The target was an HTH arsR-type domain-containing protein.

Target sequence: MSLDDIPFAMKEENIQKASKALKAMGHPLRLKILCVIGDNELPVMEIVKQVGTTQSNISQHIDILREKEIITSRREGSKILCKVRDREILTLMETMQHTFCPAKH

Starting minibinder sequence: SLSPESRRQLRRLRVQMRKVALEMFQAQARAAAGAGPEGVEMQPVNEEELRRDLAAMPGDERRRVLHLADALLRFAIRRYA

The predicted pose of the binder on its target:
């Protein structure tokens, strides 16, 4: 999308949509979930194991992330596998982490 | 080049992304202090209040939040334009 097409992004509806999606990404628990997934594709149960809260809680946050198109999921047999939707989201996650947890060196 | 209307709309989006970045930073700080997750509500941005809040931050934190806000702005334009 060219910058000359900014009016599409500037509609109040689109501003609100972007803000809600970005806040969903920046929620502390959801950011932890995204960082656990990283550039991988993981079963929901592995995410639960690494984050350390309940499966029900993780599933609710995953549903929010999927609804906002931040992650995608697919069924493989009895498992649901999750991955971050694209590279742009991964790059933004890196910036968020640097903002919240500056390097110690 | 951008029309006056498009420049106004871009400025509004930039201000909004700064508010979102600040709210993310505050939510992370509250979570690190042990507070539970808080609900997310969208409200009209008070630009003067936002400017004061940013100016009151330690310089290092302010620079990081503004850097994040710029990243959010670019992402929003590419994805929601």
């Amino acid at each position: 999308m060219s910058l000359d097409d900014i009016p599409f992004a500037m509609k109040e509806e689109n501003i609100q949509k972007a803000s809600k999606a970005l806040k969903a990404m920046g929620h502390p628990l959801r950011l932890k979930i995204l960082c656990v997934i990283g550039d991988n594709e993981l079963p929901v149960m592995e995410i639960v194991k690494q984050v350390g809260t309940t499966q029900s809680n993780i599933s609710q946050h995953i549903d929010i992330l999927r609804e906002k198109e931040i992650i995608t999921s697919r069924r493989e047999g009895s498992k649901i596998l999750c991955k971050v939707r694209d590279r742009e989201i991964l790059t933004l996650m890196e910036t968020m982490q640097h903002t919240f947890c500056p390097a110690k060196h | 080049s951008l029309s006056p209307e498009s420049r106004r709309q871009l400025r509004r989006l930039r201000v909004q992304m700064r508010k979102v970045a600040l709210e993310m930073f505050q939510a992370q700080a509250r979570a690190a202090a042990g507070a539970g997750p808080e609900g997310v509500e969208m409200q009209p941005v008070n630009e003067e209040e936002l400017r004061r809040d940013l100016a009151a931050m330690p310089g290092d934190e302010r620079r990081r939040v503004l850097h994040l806000a710029d990243a959010l702005l670019r992402f929003a334009i590419r994805r929601y334009a």

All structures and binding outcomes here were computed, and none was measured.

Round 1 made the binder substitution Arg78Lys in helix 3, where the arginine only grazed the target's Glu88. The verdict was unchanged predicted binding. The lysine formed a salt bridge with Glu88, which apparently added little. The starting design remained the reference, the best design so far and the one on which the next substitution was made.

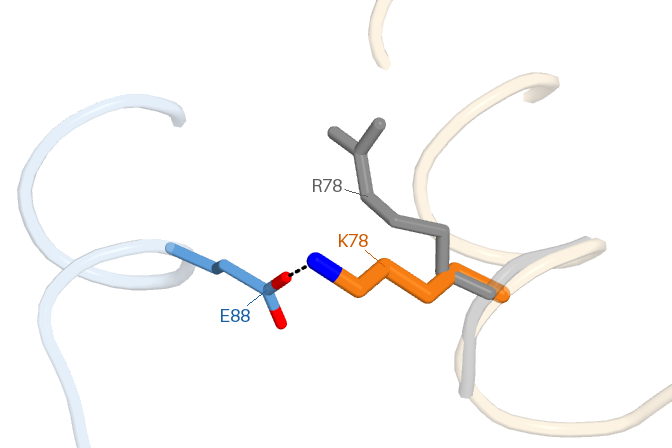
Arg78Lys beside target Glu88, with the old side chain in gray, the new one in orange and the target in blue. Here and below, any dashes link polar atoms that lie close in one sampled model; some don't hold up in repeat predictions, and the text doesn't count them.

Round 2 tested Met17Asn in binder helix 1, where methionine lay against the target's Ser19 and Leu22. Predicted affinity was maintained. The shorter, polar asparagine scarcely reached Leu22, and nearby contacts loosened, but binder Arg78 and Ala81 settled against target Glu88 and Met10, respectively. Those gains may have offset the losses.

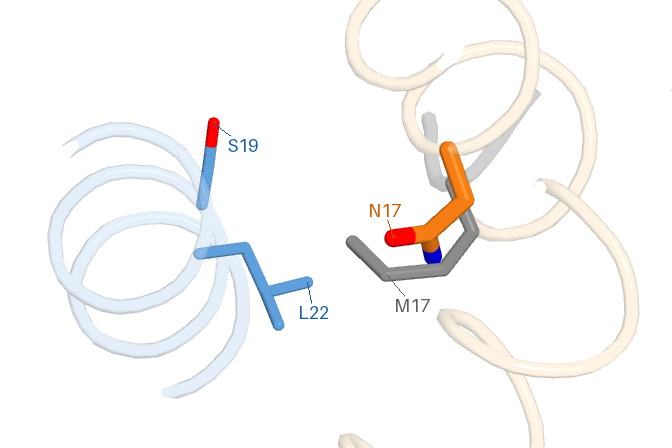
Met17Asn with target Ser19 and Leu22.

Round 3 brought Arg79Asn to helix 3. The arginine touched target Ile89 and made salt bridges with Asp86 and Glu88, while lying near the like charge of target Arg85. The substitution was predicted to be favorable, and the variant became the reference. Asparagine hydrogen-bonded to Arg85 and Glu88, although binder Ala71 lost touch with target Thr95. Relief of charge repulsion probably outweighed the lost salt bridges, a reminder to read a charged residue against all its neighbors.

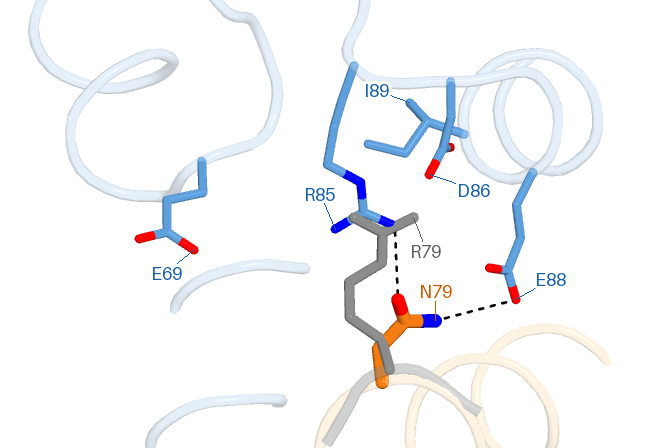
Arg79Asn among target Arg85, Asp86, Glu88 and Ile89.

Round 4 tried Ala31Lys in helix 1, where alanine had slight contact with the target's Pro28. The verdict was no change in computed binding. The lysine found no lasting partner, which suggested that it could point into solvent at little cost.

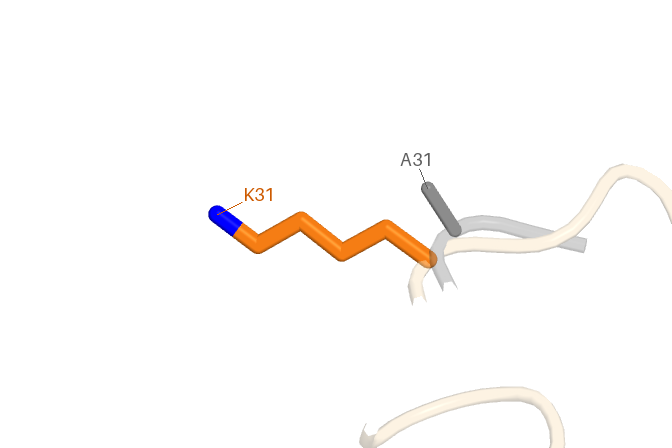
Ala31Lys, with no target residue near enough to be drawn.

Round 5 made Arg64Leu in helix 3. The arginine rested against target Thr99 and Pro102 and hydrogen-bonded to the Thr99 backbone. Modelled affinity for the target worsened, so arginine stayed. Leucine still touched both residues, but its hydrocarbon side chain could not donate a hydrogen bond, the likely cause of the decline.

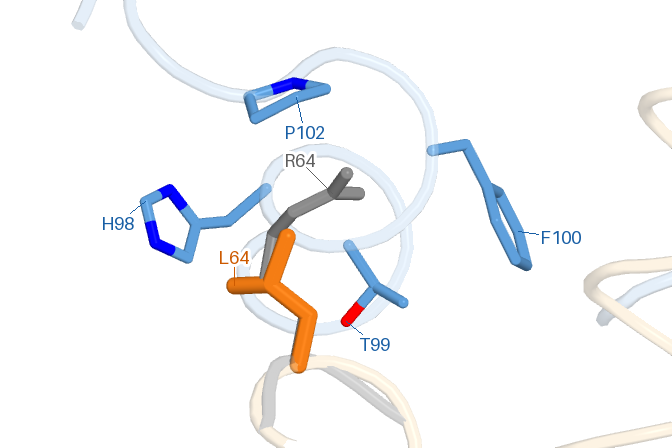
Arg64Leu near target His98, Thr99, Phe100 and Pro102.

In round 6, Met24Ser replaced a helix 1 methionine that contacted the target's Leu22, Gly26, Met96 and Phe100. It had no appreciable effect on predicted binding. Serine kept Gly26 and Phe100 but no longer reached Leu22 or Met96. The contacts did not explain why this loss of hydrophobic packing was tolerated.

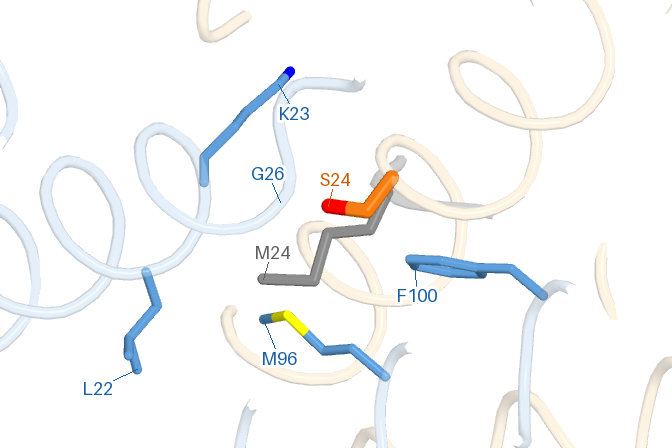
Met24Ser with target Leu22, Gly26, Met96 and Phe100.

Round 7 tested Arg78Leu. In the current reference, this arginine touched target Met1 and formed a salt bridge with Glu88. The verdict on Arg78Leu was unchanged binding in the model. Leucine merely brushed those residues, and binder Gln9 lost contact with target Ala9. The salt bridge seemed dispensable, as ion pairs exposed to water often are.

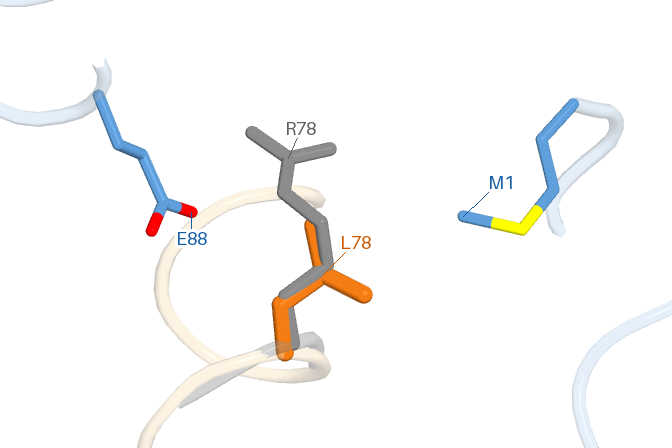
Arg78Leu beside target Met1 and Glu88.

Round 8 introduced Leu73Glu in helix 3, where leucine made only glancing contact with the target's Leu3. Predicted affinity improved, and the substitution joined Arg79Asn in the reference. The glutamate had no persistent target contact. Elsewhere, binder Arg12 gained contact with target Ile15, while binder Met42 and Ile77 parted from target Lys20 and Ile6, respectively. These shifts offered no clear explanation, though a polar, helix-friendly residue may have suited this peripheral site better.

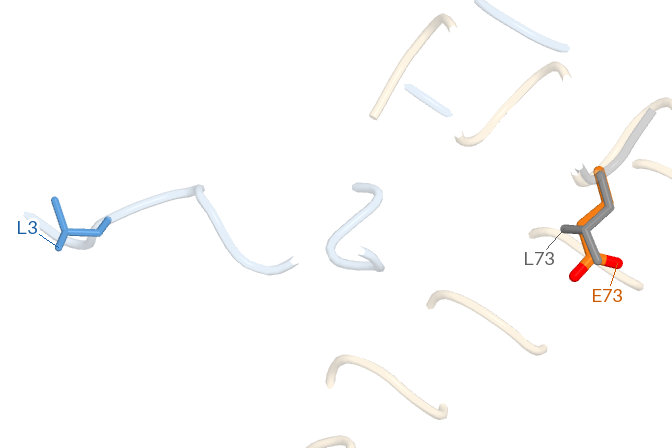
Leu73Glu near target Leu3.

Round 9 placed Leu2Phe in the binder's N-terminal loop, where leucine had no regular partner on the target. The computed effect on binding was neutral. The ring lay along target Asp4, Asp5, Ile6 and Pro7, and binder Met42 regained target Lys20. Contacts between chain ends may have earned little because ordering flexible segments carries its own cost.

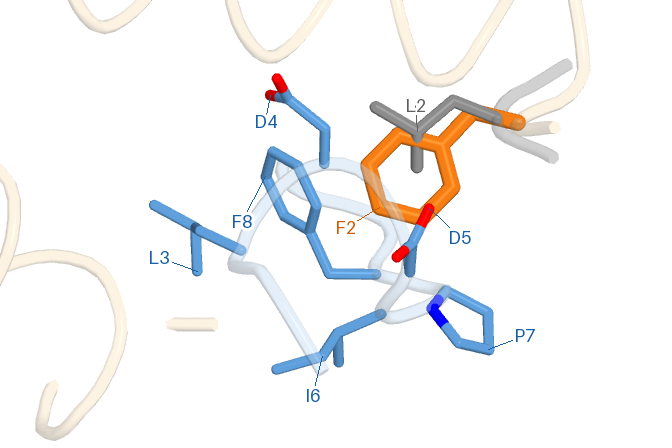
Leu2Phe alongside the target stretch from Leu3 to Phe8.

Round 10 made Leu72Lys in helix 3, where leucine nestled against the target's Leu22 and Leu92. The verdict was greatly reduced predicted binding, and leucine was retained. The variant could not be placed on the target with confidence, so its contacts were unknown. Most likely, a charged group could not shed its water and sit among leucines without a heavy penalty.

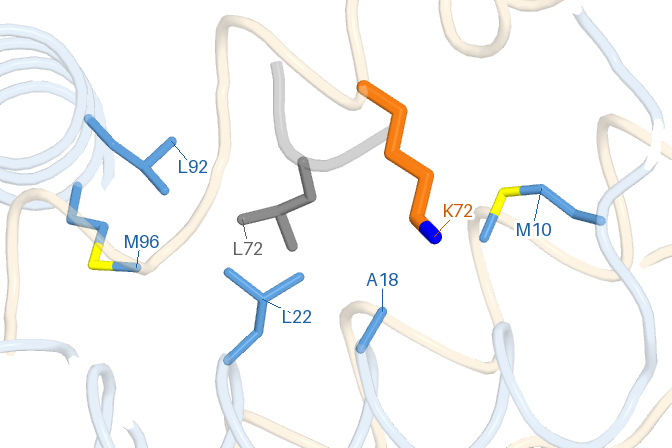
Leu72Lys laid onto the earlier design's pose, with target Leu22, Leu92 and Met96 among the residues drawn.

Round 11 tried Gln9Glu in helix 1. The glutamine touched target Met10 and hydrogen-bonded to its backbone. Expected affinity held steady. Glutamate preserved both interactions and also met target Ala9, while binder Arg12 slipped away from target Ile15. The similar shapes of the two side chains probably mattered more here than their charge.

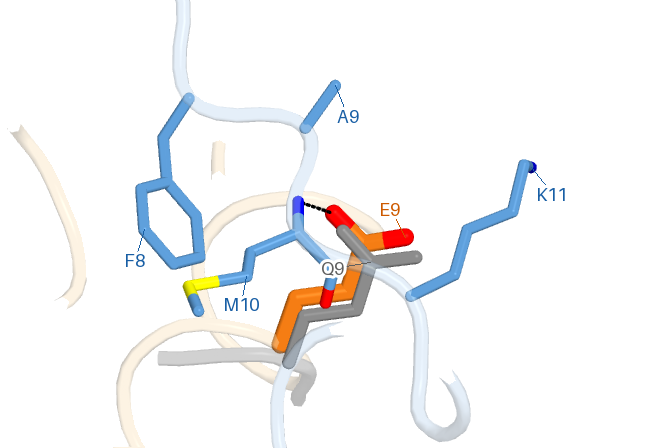
Gln9Glu with target Phe8, Ala9, Met10 and Lys11.

Round 12 tested Arg78Val, again replacing the arginine that paired with the target's Glu88. No real effect on binding was predicted. Valine hardly reached Glu88, and binder Met42 picked up contact with target Ser19. With lysine, leucine and valine all tolerated, neither charge nor length appeared important at this position.

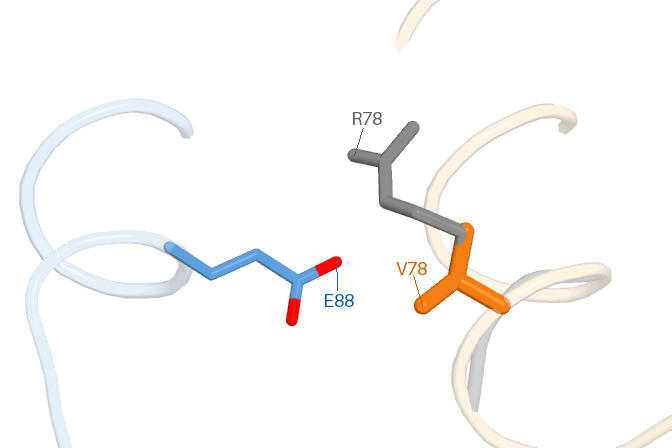
Arg78Val beside target Glu88.

In round 13, His67Met altered a helix 3 histidine that just skimmed the target's Thr95. The verdict was that modelled binding stayed about the same. Methionine made no sustained contact, although binder Ile77 recovered its contact with target Ile6. Position 67 seemed too marginal to contribute much.

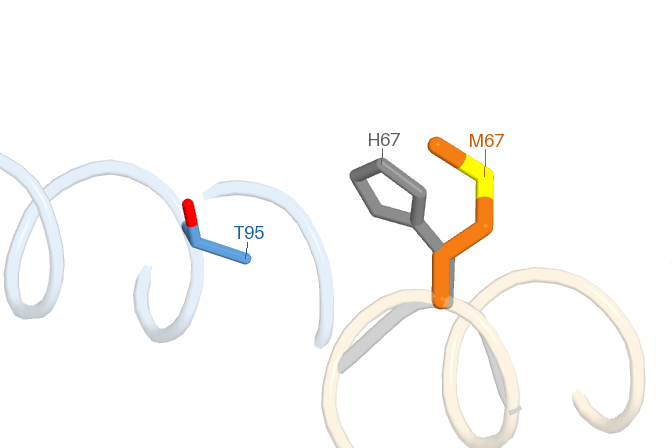
His67Met near target Thr95.

Round 14 made Met17Trp, at the methionine lying against target Ser19 and Leu22. Predicted affinity worsened, and the reference kept methionine. Tryptophan touched both residues and target Ala18 as well, but binder Arg12 lost its salt bridge with target Glu12, and binder Arg12 and Gln16 both lost contact with target Ile15. Since the smaller asparagine had been tolerated, the likely problem was bulk that displaced the neighboring part of helix 1.

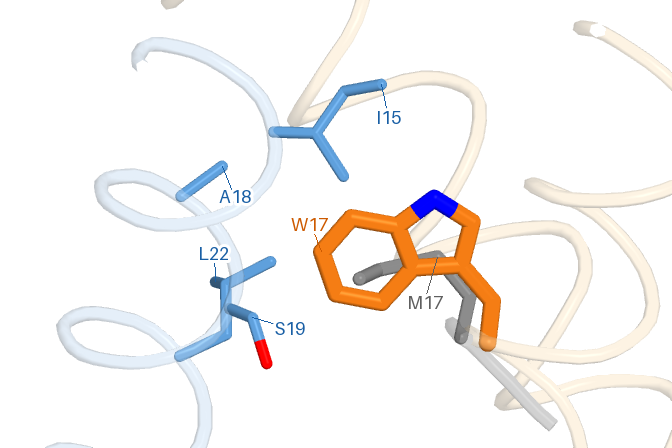
Met17Trp among target Ile15, Ala18, Ser19 and Leu22.

Round 15 introduced Gln16Glu in binder helix 1, where glutamine contacted target Ile15 and Ser19 and hydrogen-bonded to the serine. The predicted effect was favorable, and the substitution was carried into the reference. Glutamate kept the same interactions, while in the binder's loop Pro37 gained contact with target Pro28 and Leu29, and Glu38 with Leu29. Attraction to the nearby target Lys23 or the closer fit of the loop may have helped, but the local contacts did not settle the cause.

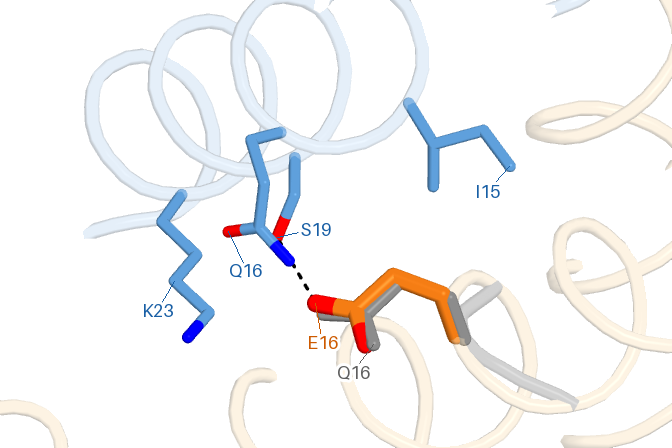
Gln16Glu with the target's Ile15, Gln16, Ser19 and Lys23.

Round 16 tried Leu10Phe in helix 1, where leucine leaned on the target's Phe8. The verdict on Leu10Phe was unchanged computed binding. Phenylalanine met target Leu3 and Ile6 instead, and binder Ile77 also gained Ile6. One hydrophobic arrangement had apparently been traded for another of similar worth.

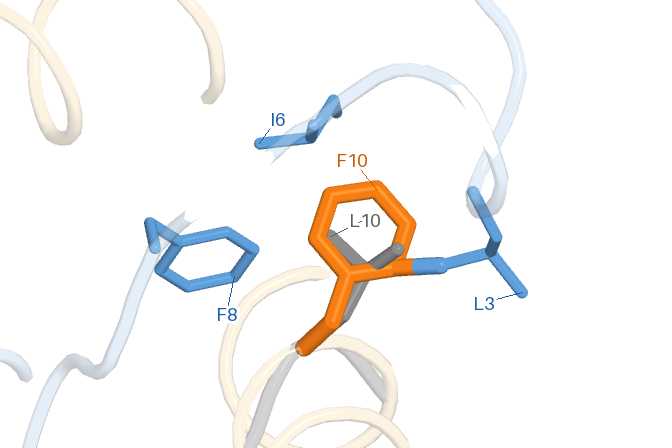
Leu10Phe near target Leu3, Ile6 and Phe8.

Round 17 made Glu38Ile in the binder's loop. The glutamate lay against target Leu29 and hydrogen-bonded to target Thr53 and Asn57. Affinity was predicted to fall, so glutamate stayed. Isoleucine held no stable contact, binder Pro37 left target Pro28 and Leu29, and binder Val40 lost its backbone hydrogen bond to target His27. The glutamate's hydrogen bonds had probably tethered this whole stretch, something a nonpolar side chain could not do.

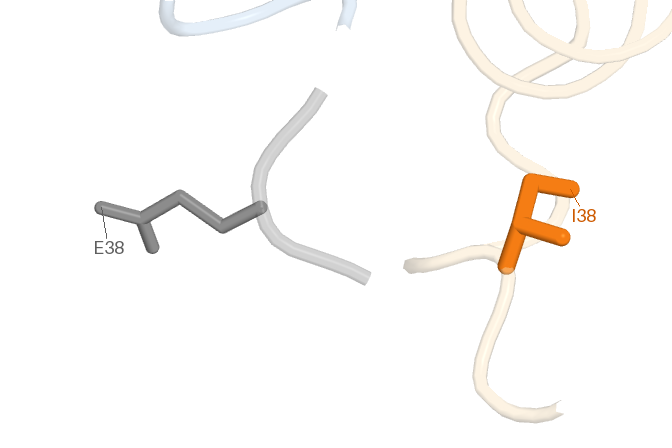
Glu38Ile, with the old binder laid onto the new pose and no target residue close enough to be drawn.

Round 18 tested Asn79His, replacing the asparagine that hydrogen-bonded to target Arg85 and Glu88. It had essentially no effect on predicted binding, and the reference stood. Histidine made only light contact with target Arg85, Asp86 and Glu88, so the hydrogen bonds appeared unnecessary. Because histidine is usually uncharged, this supported the idea that the gain in round 3 came from removing arginine's positive charge.

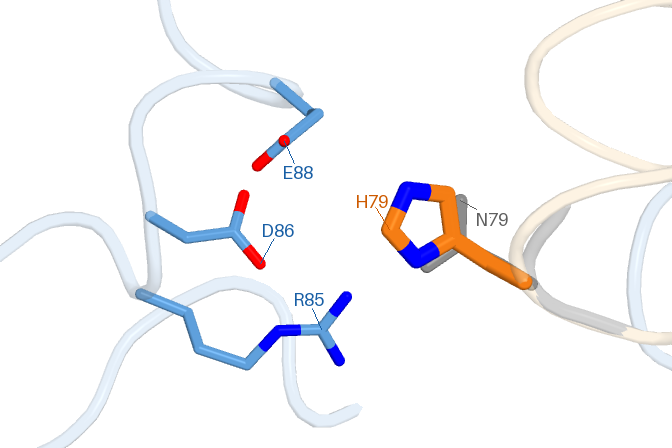
Asn79His beside target Arg85, Asp86 and Glu88.

The best design overall was the variant from round 15, which combined Gln16Glu, Leu73Glu and Arg79Asn. It ranked far above the starting design in predicted binding, and its interface was modelled with confidence.

Final sequence: SLSPESRRQLRRLRVEMRKVALEMFQAQARAAAGAGPEGVEMQPVNEEELRRDLAAMPGDERRRVLHLADALERFAIRNYA

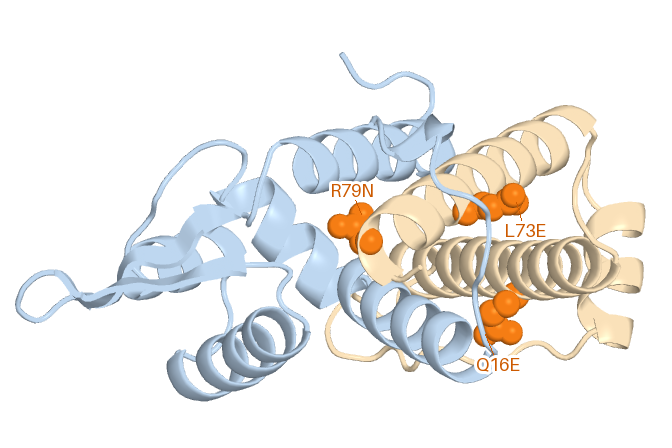
The whole final complex, with the target in pale blue, the binder in pale orange and the side chains that differ from the start as orange spheres.

For this target, the predictions favored a hydrophobic center surrounded by well-placed polar groups. In binder helix 3, Leu68, Leu72 and Phe75 covered a target surface that included Leu22, Leu92, Met96 and Phe100. Of these binder positions only 72 was tested, and it strongly preferred leucine to lysine. Helix 1 added nonpolar contacts through Leu13, Met17, Val20 and Met24, although positions 17 and 24 each accepted a smaller polar residue.

Around that center, the predictions favored an arginine at binder position 64 to bond with the backbone of target Thr99, and a glutamate at 38 to reach target Thr53 and Asn57. They also preferred glutamate at binder positions 16 and 73, for less certain reasons, and an uncharged polar residue at 79, next to target Arg85. Binder positions 2, 9, 10, 31, 67 and 78 were indifferent to the substitutions tried, even when contacts were added. The changes to avoid, by these predictions, were a buried charge at 72, a bulky ring at 17, a positive side chain at 79, and nonpolar replacements for the hydrogen-bonding residues at 38 and 64.